The target is Coil containing protein.

Target sequence: MGVSIKKAHKKQPLTVSARPRPNIRTQVTREHSNMRGERVEQVLKDVNQPVEIPDKEYTQPVANVGFNCRMTKNLGDFNSLQVGVSLHLPCYVNEIDETYNLAKEFVESKLNETLDEYADITPEDFEE

Starting antibody Fv, with heavy (HC) and light (LC) chains each numbered sequentially: VH: QVQLQHSGGGLEQPGGSLRISCAASGFKVLFYAMSWVRQAPGKGLQWVSTIMELGGSTHYADSVRGRFTVSRDTSKNMVYLQMNSLRVEDTALYYCVKVRRFFDFWGQGTLVTVSS VL: DIQMTQSPATLSVSPGETVTLSCRASQSIGKELAWYRHKAGQAPMILVSGLLRRASGAPARFSGSGYGTEFTLTITSLQSEDFAVYYCLQYSGGTATFGQGTKVEVK

Modelled complex:
């Protein structure tokens, strides 16, 4: 298992010209052992969805808050699913804690929902 | 447990306005795209509008663009459809739907009747 | 909007039979198609989604297949609750369009 649960760290953004665009990313990969015992990954889903933020004039310093989380689900027969979700959002500096808590809740909700979508999957679903 | 409770349907005249509502429980409407889907008497299902998660961008079917406005109140966990310039062909049972790229969980619907 | 055409419009069959319903898209939608069963007086029930996989909670007798513009739903061993109207839905490209429906009725 090459995947662990990770918590995002808050970052103080620089106010330079290159800003991260707000987005949601959902990744699902299958990990299994090949005939040589090497761990192999197969990407099942990798969706990167921009978040449309209504146009408004920012009147205060702006920060970017990111949160990501990954979990592993054991499928048996040396197969596992790795599910990861991330969210990045802009906010005012005085909104960092509130934005972080919202992002955490969103990512955890989407992670659990994505795991449920794959609840009935088995290693046989990957046979070629 | 996910539930979607409808309200606000009724009878209106052509050219009139009506707002229908959907109260969600068991999830936050902020976190999911929410759609309105309708079925006119004797007809099939027709997608009407969607409000996207988080940033809340909106999308509309051509038949309602400029007349209908989808909105939400995330503090009350409510979704709304404001229907202006109503036409007889807008008569339908209107469903509120929780969306995960496709229409995942449906309310029971509210009837909107437009007649003179 | 992408147009979705379902056939046949009505299908008369007996319980226990196997049936195949068709859906055609006006342009390629890959596998971004879902199938719903809609019984009068109830909300629609999702049967197939997520790249033509059987939806969680949908009976095993339902299966979807297809790619691009041509899609089918197969129902093996029809049960009494399967006499209903079936809709396909494309969800490609940020919009959604239902087909006109196929009514499956008892012979």
């Amino acid at each position: 298992m090459g995947v662990s649960i990770k918590k995002a760290h808050k970052k103080q953004p620089l106010t330079v010209s290159a800003r991260p665009r707000p987005n949601i990313r959902t990744q699902v990969t299958r990990e299994h052992s090949n005939m040589r015992g090497e761990r192999v990954e197969q990407v099942l889903k990798d969706v990167n969805q921009p978040v449309e933020i209504p146009d408004k004039e920012y009147t205060q310093p702006v920060a970017n808050v990111g949160f990501n989380c990954r979990m592993t689900k054991n499928l048996g027969d040396f197969n596992s699913l790795q599910v990861g979700v991330s969210l990045h959002l802009p906010c005012y500096v005085n909104e960092i804690d509130e934005t972080y808590n919202l992002a955490k809740e969103f990512v955890e909700s989407k992670l659990n929902e994505t795991l449920d979508e794959y609840a009935d999957i088995t290693p046989e679903d990957f046979e070629e | 447990q996910v539930q979607l409770q409808h309200s606000g349907g009724g009878l209106e005249q052509p050219g009139g306005s009506l707002r229908i509502s959907c109260a969600a429980s068991g999830f936050k409407v902020l976190f999911y795209a929410m759609s309105w889907v309708r079925q006119a008497p004797g007809k099939g299902l027709q997608w009407v509008s969607t409000i996207m998660e988080l940033g809340g961008s909106t999308h509309y079917a051509d038949s309602v663009r400029g007349r209908f406005t989808v909105s939400r109140d995330t503090s009350k966990n409510m979704v709304y459809l404001q229907m202006n310039s109503l036409r007889v062909e807008d008569t339908a049972l209107y469903y509120c739907v929780k969306v995960r790229r496709f229409f995942d969980f449906w309310g029971q619907g509210t009837l909107v009747t437009v007649s003179s | 909007d992408i147009q979705m055409t379902q056939s046949p419009a009505t299908l008369s069959v007996s319980p226990g039979e196997t049936v195949t319903l068709s859906c055609r898209a006006s342009q390629s939608i890959g596998k971004e198609l879902a199938w719903y069963r809609h019984k009068a007086g109830q909300a629609p029930m999702i049967l197939v989604s997520g790249l033509l996989r059987r939806a969680s909670g949908a009976p095993a007798r339902f299966s979807g297949s297809g790619y691009g513009t041509e899609f089918t739903l197969t129902i093996t061993s029809l049960q009494s609750e399967d006499f209903a109207v079936y809709y396909c839905l494309q969800y490609s490209g940020g919009t959604a369009t239902f087909g006109q429906g196929t009514k499956v009725e008892v012979k």

Every structure and outcome here is computed, and none has been measured in an experiment.

## Step 1: HC L30→D

Problem: HC L30, in CDR-H1, only grazes target L102. Does L30→D improve predicted binding?

Solution: No, predicted binding is worse. The aspartate finds no stable partner. The LC gains contacts with target D120 and I121, but HC L54 leaves target V51 and HC S57 loses its hydrogen bond to target E52. A charge may be unwelcome beside the nonpolar target L102. The parent sequence stays.

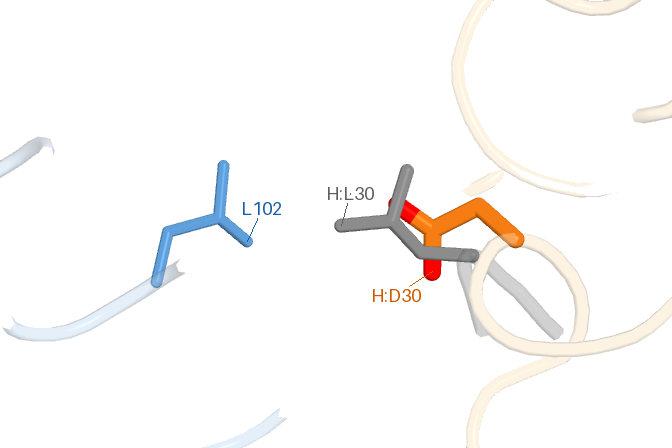
HC L30→D near target L102, with the old side chain gray, the new one orange and target residues blue. Throughout, dashed lines are the polar contacts of just the one model drawn; the text counts only contacts that most of the models share.

## Step 2: HC G55→A

Problem: HC G55, in CDR-H2, lies lightly against the target loop from V51 to P54. Does G55→A strengthen the modelled hold on the target?

Solution: No, predicted binding gets weaker. The new methyl group rests on target I53, but neighboring HC L54 loses target I24. The loop may need glycine's small size or backbone freedom to seat properly, so the parent sequence keeps it.

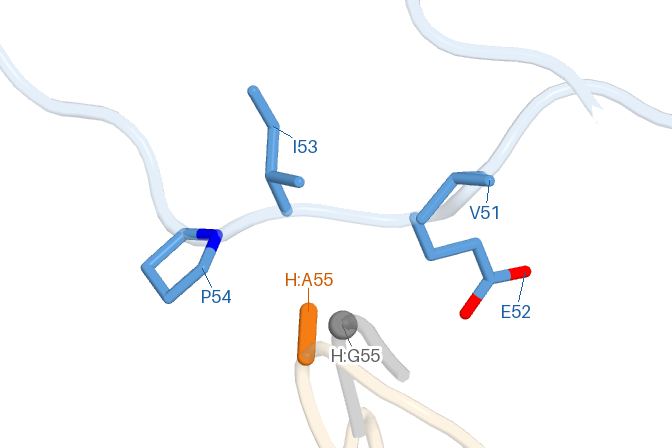
HC G55→A beside target V51, E52, I53 and P54.

## Step 3: HC F31→Y and HC S57→T

Problem: HC F31, in CDR-H1, sits against L102, E105 and F106 of a target helix and makes a backbone hydrogen bond with target K110. HC S57, in CDR-H2, touches and hydrogen-bonds to target E52. Do F31→Y and S57→T together tighten or loosen the modelled complex?

Solution: They loosen it greatly, leaving no reliable pose to inspect. One adds a hydroxyl at a largely nonpolar contact and the other adds a methyl at a polar one, but this step cannot apportion the loss. Neither is kept.

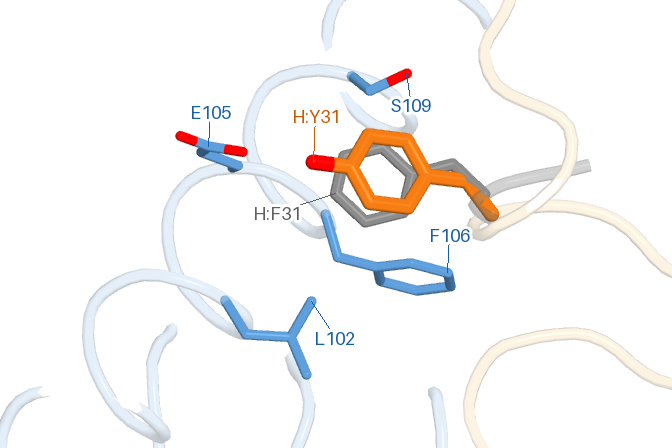
HC F31→Y with target L102, E105, F106 and S109.

## Step 4: HC E53→D and LC R53→F

Problem: HC E53, in CDR-H2, lies against target I24 and hydrogen-bonds to target Q49. LC R53, in CDR-L2, forms a salt bridge with target D125. Do HC E53→D and LC R53→F make a weaker predicted binder?

Solution: Yes, far weaker, and the model cannot place it with confidence. The shorter acid may fall short of target Q49, and phenylalanine cannot form a salt bridge, though either substitution could be responsible. Both are dropped.

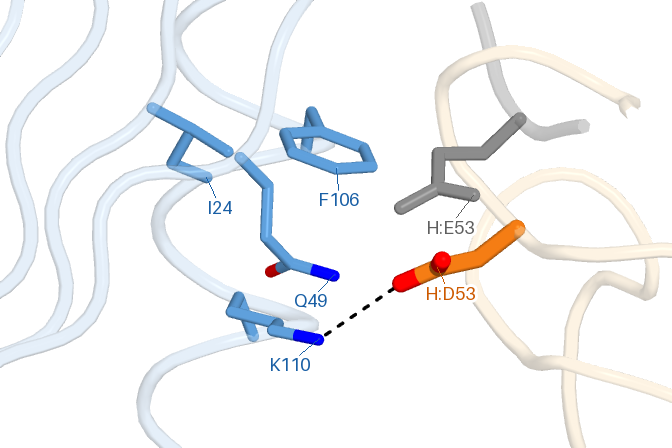
HC E53→D with target I24, Q49, F106 and K110.

## Step 5: HC F31→D

Problem: The HC F31 ring covers target L102, E105 and F106. Does predicted binding survive F31→D intact?

Solution: No, it weakens sharply, and no dependable pose emerges. Aspartate probably costs twice, removing the ring from a hydrophobic patch and bringing a negative charge toward target E105. The parent sequence stands.

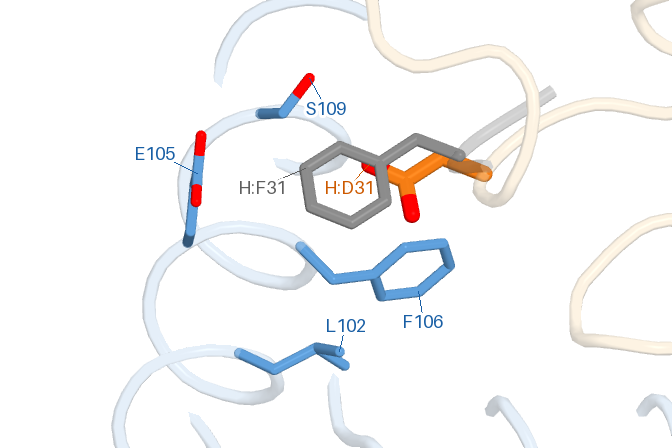
HC F31→D laid onto the parent's pose, with target L102, E105, F106 and S109.

## Step 6: HC Y32→D

Problem: HC Y32, in CDR-H1, hydrogen-bonds to target S109 and leans on target K110 and E113. Say we put in Y32→D. Gain, loss, or no real change in predicted binding?

Solution: No real change. The aspartate forms a salt bridge with target K110 but sits near the like charge of target E113. Elsewhere, HC R101 pairs with target E117 and HC S57 loses its hydrogen bond. These effects may cancel, and the tyrosine appears dispensable. The substitution is not adopted.

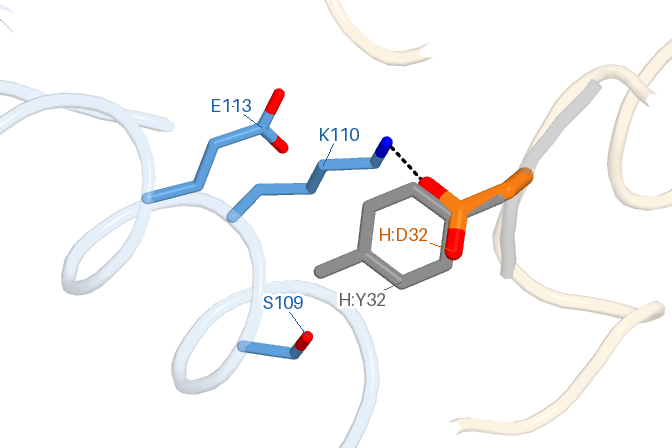
HC Y32→D with target S109, K110 and E113.

## Step 7: HC L54→N

Problem: HC L54, in CDR-H2, nestles among target I24, V51, L87 and F106. Does L54→N make the antibody bind better in the model?

Solution: No, predicted binding is much worse, with no trustworthy pose. Asparagine is close to leucine in size, but its amide would likely give up water and find few hydrogen-bond partners among these nonpolar side chains. It is discarded.

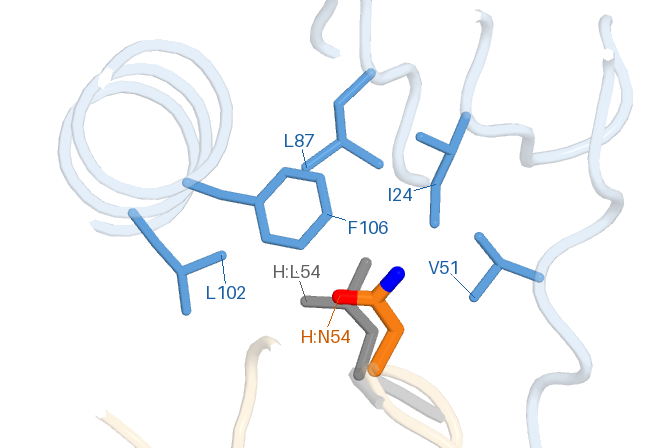
HC L54→N laid onto the parent's pose, with target I24, V51, L87, L102 and F106.

## Step 8: HC F31→Y and HC G55→M

Problem: HC F31 rests on target L102, E105 and F106, while HC G55 skims the target's V51 to P54 loop. Do F31→Y and G55→M strengthen the predicted hold?

Solution: No, it gets weaker. The tyrosine touches and hydrogen-bonds to target E105 but loses target L102, F106 and K110. The methionine lies on target I53, and HC L54 picks up target L102. HC K28 no longer presses against target E105, nor HC E53 against target I24. The new contacts apparently fail to repay the lost ones, though the two substitutions cannot be separated here. Neither carries forward.

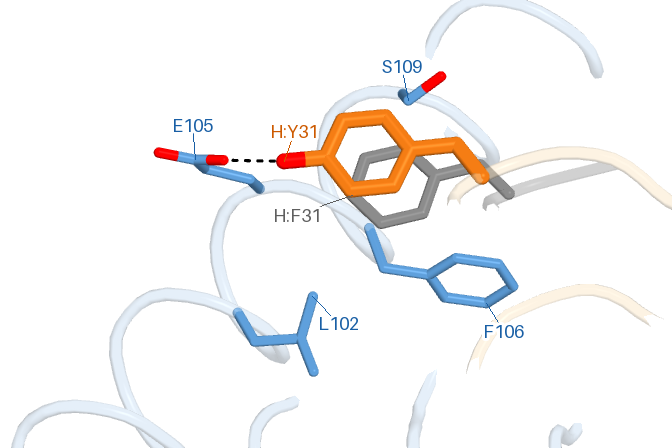
HC F31→Y with target L102, E105, F106 and S109.

## Step 9: HC G55→D

Problem: HC G55 makes only glancing contact with target E52 and its loop neighbors. Does G55→D tighten or loosen the computed complex?

Solution: It loosens it severely, and the pose becomes uncertain. As with alanine, a side chain may be hard to accommodate here, and this one could also be repelled by target E52. The glycine stays.

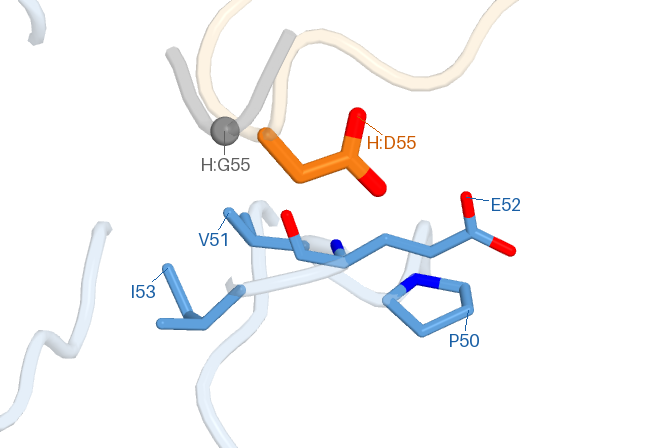
HC G55→D laid onto the parent's pose, with target P50, V51, E52 and I53.

## Step 10: HC F31→M and HC R100→H

Problem: HC F31 lies on the helical patch around target F106. HC R100, in CDR-H3, touches and forms salt bridges with target E113 and E117. Do F31→M and R100→H weaken predicted binding?

Solution: Yes, by a wide margin, and no credible pose remains. Methionine lacks the flat ring, while histidine is shorter than arginine and mostly uncharged. Either could explain the loss, and the parent sequence is unchanged.

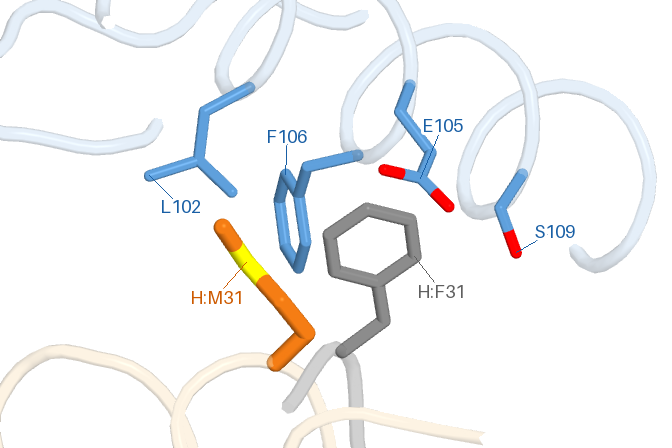
HC F31→M with target L102, E105, F106 and S109.

## Step 11: HC S57→T

Problem: HC S57 touches target E52 and hydrogen-bonds to it. Does modelled binding survive S57→T alone?

Solution: Yes, essentially intact. Threonine still touches target E52, although the hydrogen bond goes and HC L54 slips off target I24. That bond therefore seems to matter little. With no gain, the serine is retained.

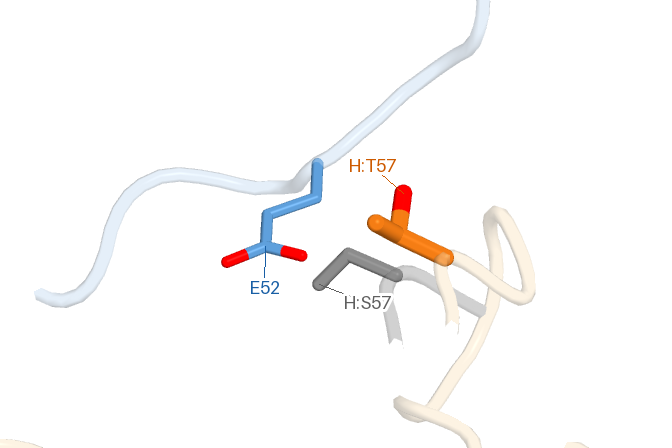
HC S57→T beside target E52.

## Step 12: HC F31→Y

Problem: HC F31 meets target L102, E105 and F106 with an unsubstituted ring. Say we make F31→Y by itself. Gain, loss, or no real change in predicted binding?

Solution: A large loss, with no convincing pose. The hydroxyl probably fits this patch poorly, and it suffices to explain step 3. Why the same tyrosine did less harm alongside HC G55→M is not clear from the contacts. The phenylalanine stays.

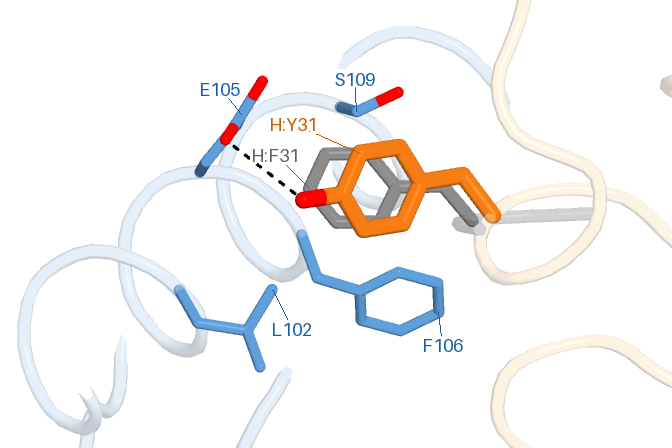
HC F31→Y alone, with target L102, E105, F106 and S109.

## Step 13: HC Y32→S and HC L54→I

Problem: HC Y32 contacts target S109, K110 and E113, and HC L54 sits among target I24, V51, L87 and F106. Do Y32→S and L54→I improve predicted binding?

Solution: Yes, it goes up. Yet the serine has no lasting target contact, the isoleucine keeps only target V51 and F106, and HC F31 loses its backbone hydrogen bond to target K110. The contacts do not explain the gain. Isoleucine preserves the hydrophobic character and serine may relieve crowding, but neither was tried alone. Both enter the parent sequence.

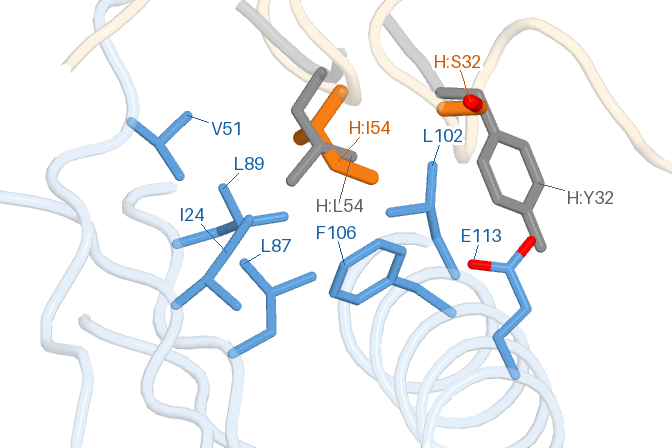
HC L54→I and HC Y32→S with target I24, V51, L87, L89, L102, F106 and E113.

## Step 14: HC F31→P and HC G55→D

Problem: In the new parent sequence, HC F31 rests on target E105 and F106, and HC G55 still brushes target V51 to P54. Do F31→P and G55→D strengthen the computed hold?

Solution: No, it becomes far weaker, and the model settles on no reliable pose. Proline removes the aromatic ring and constrains the backbone, while G55→D was already damaging alone in the earlier parent. Both may contribute, and neither is kept.

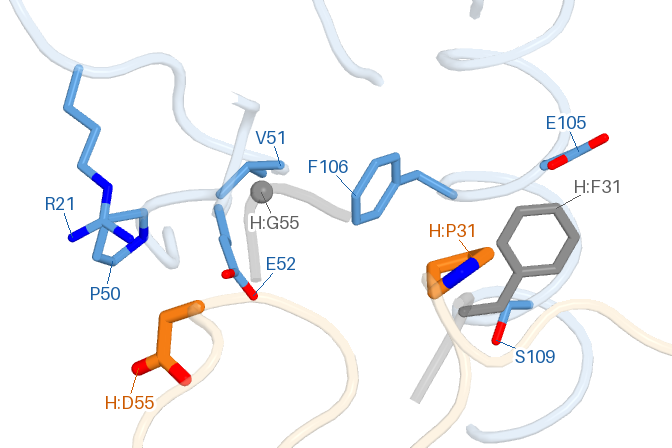
HC F31→P and HC G55→D with target R21, P50, V51, E52, E105, F106 and S109.

## Step 15: LC R53→P

Problem: LC R53 now lies against target I121 and forms a salt bridge with target D125. Does R53→P tighten or loosen the modelled complex?

Solution: It tightens it. Proline rests against target D125, and neighboring LC R54 takes over the salt bridge while hydrogen-bonding to the backbone of target D120. LC L52 also gains contact with target Y118. Proline plausibly holds CDR-L2 in a shape that presents these neighbors better. The substitution joins the parent sequence.

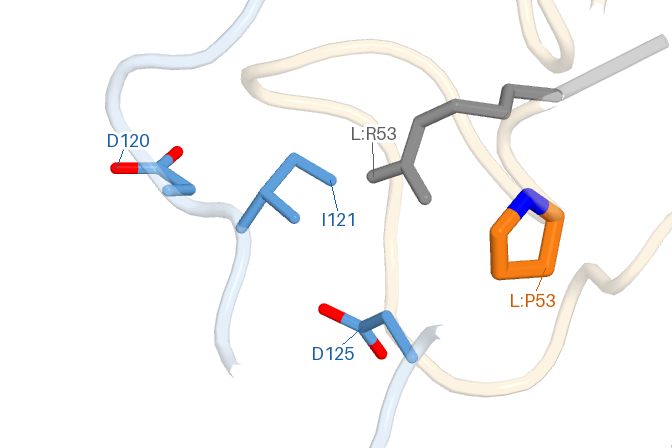
LC R53→P with target D120, I121 and D125.

## The resulting design

The best design carries HC Y32→S, HC L54→I and LC R53→P. It is predicted to bind far better than the starting antibody, with moderate confidence in the modelled interface.

Its sequence: VH: QVQLQHSGGGLEQPGGSLRISCAASGFKVLFSAMSWVRQAPGKGLQWVSTIMEIGGSTHYADSVRGRFTVSRDTSKNMVYLQMNSLRVEDTALYYCVKVRRFFDFWGQGTLVTVSS VL: DIQMTQSPATLSVSPGETVTLSCRASQSIGKELAWYRHKAGQAPMILVSGLLPRASGAPARFSGSGYGTEFTLTITSLQSEDFAVYYCLQYSGGTATFGQGTKVEVK

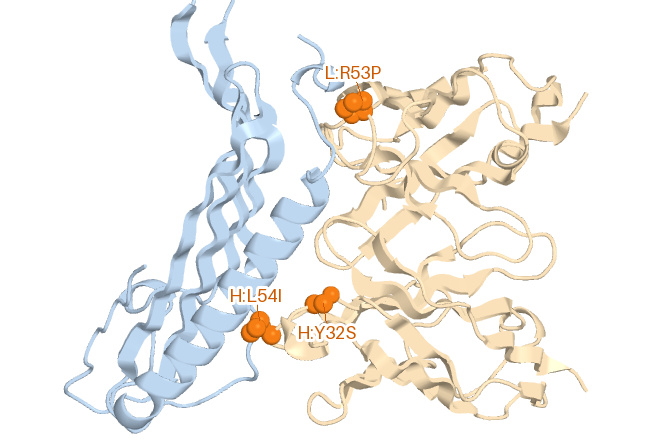
The whole final complex, with the target pale blue, the binder pale orange and the side chains that differ from the start as orange spheres.

## What this target wants

The predictions favor hydrophobic side chains around target F106: phenylalanine at HC 31, which also covers target L102 and E105, and a branched aliphatic residue at HC 54, which reaches target V51. They favor glycine at HC 55, while HC 32 can do without its ring and HC 57 accepts serine or threonine.

The target's acidic helix face is met by basic residues, with HC K28 at target E105, HC K98 at target E113, and HC R100 against target E113 and E117. HC E53 pairs with target Q49 and K110. None of these binder residues was varied alone, so their importance is inferred mainly from the modelled contacts. In CDR-L2, the predictions favor proline at LC 53, flanked by LC L52 on target Y118 and I121 and by LC R54 on target D120 and D125.

They disfavor aspartate at HC 30, 31 or 55, a polar amide at HC 54, even an added hydroxyl on the HC 31 ring, and a side chain as small as a methyl at HC 55.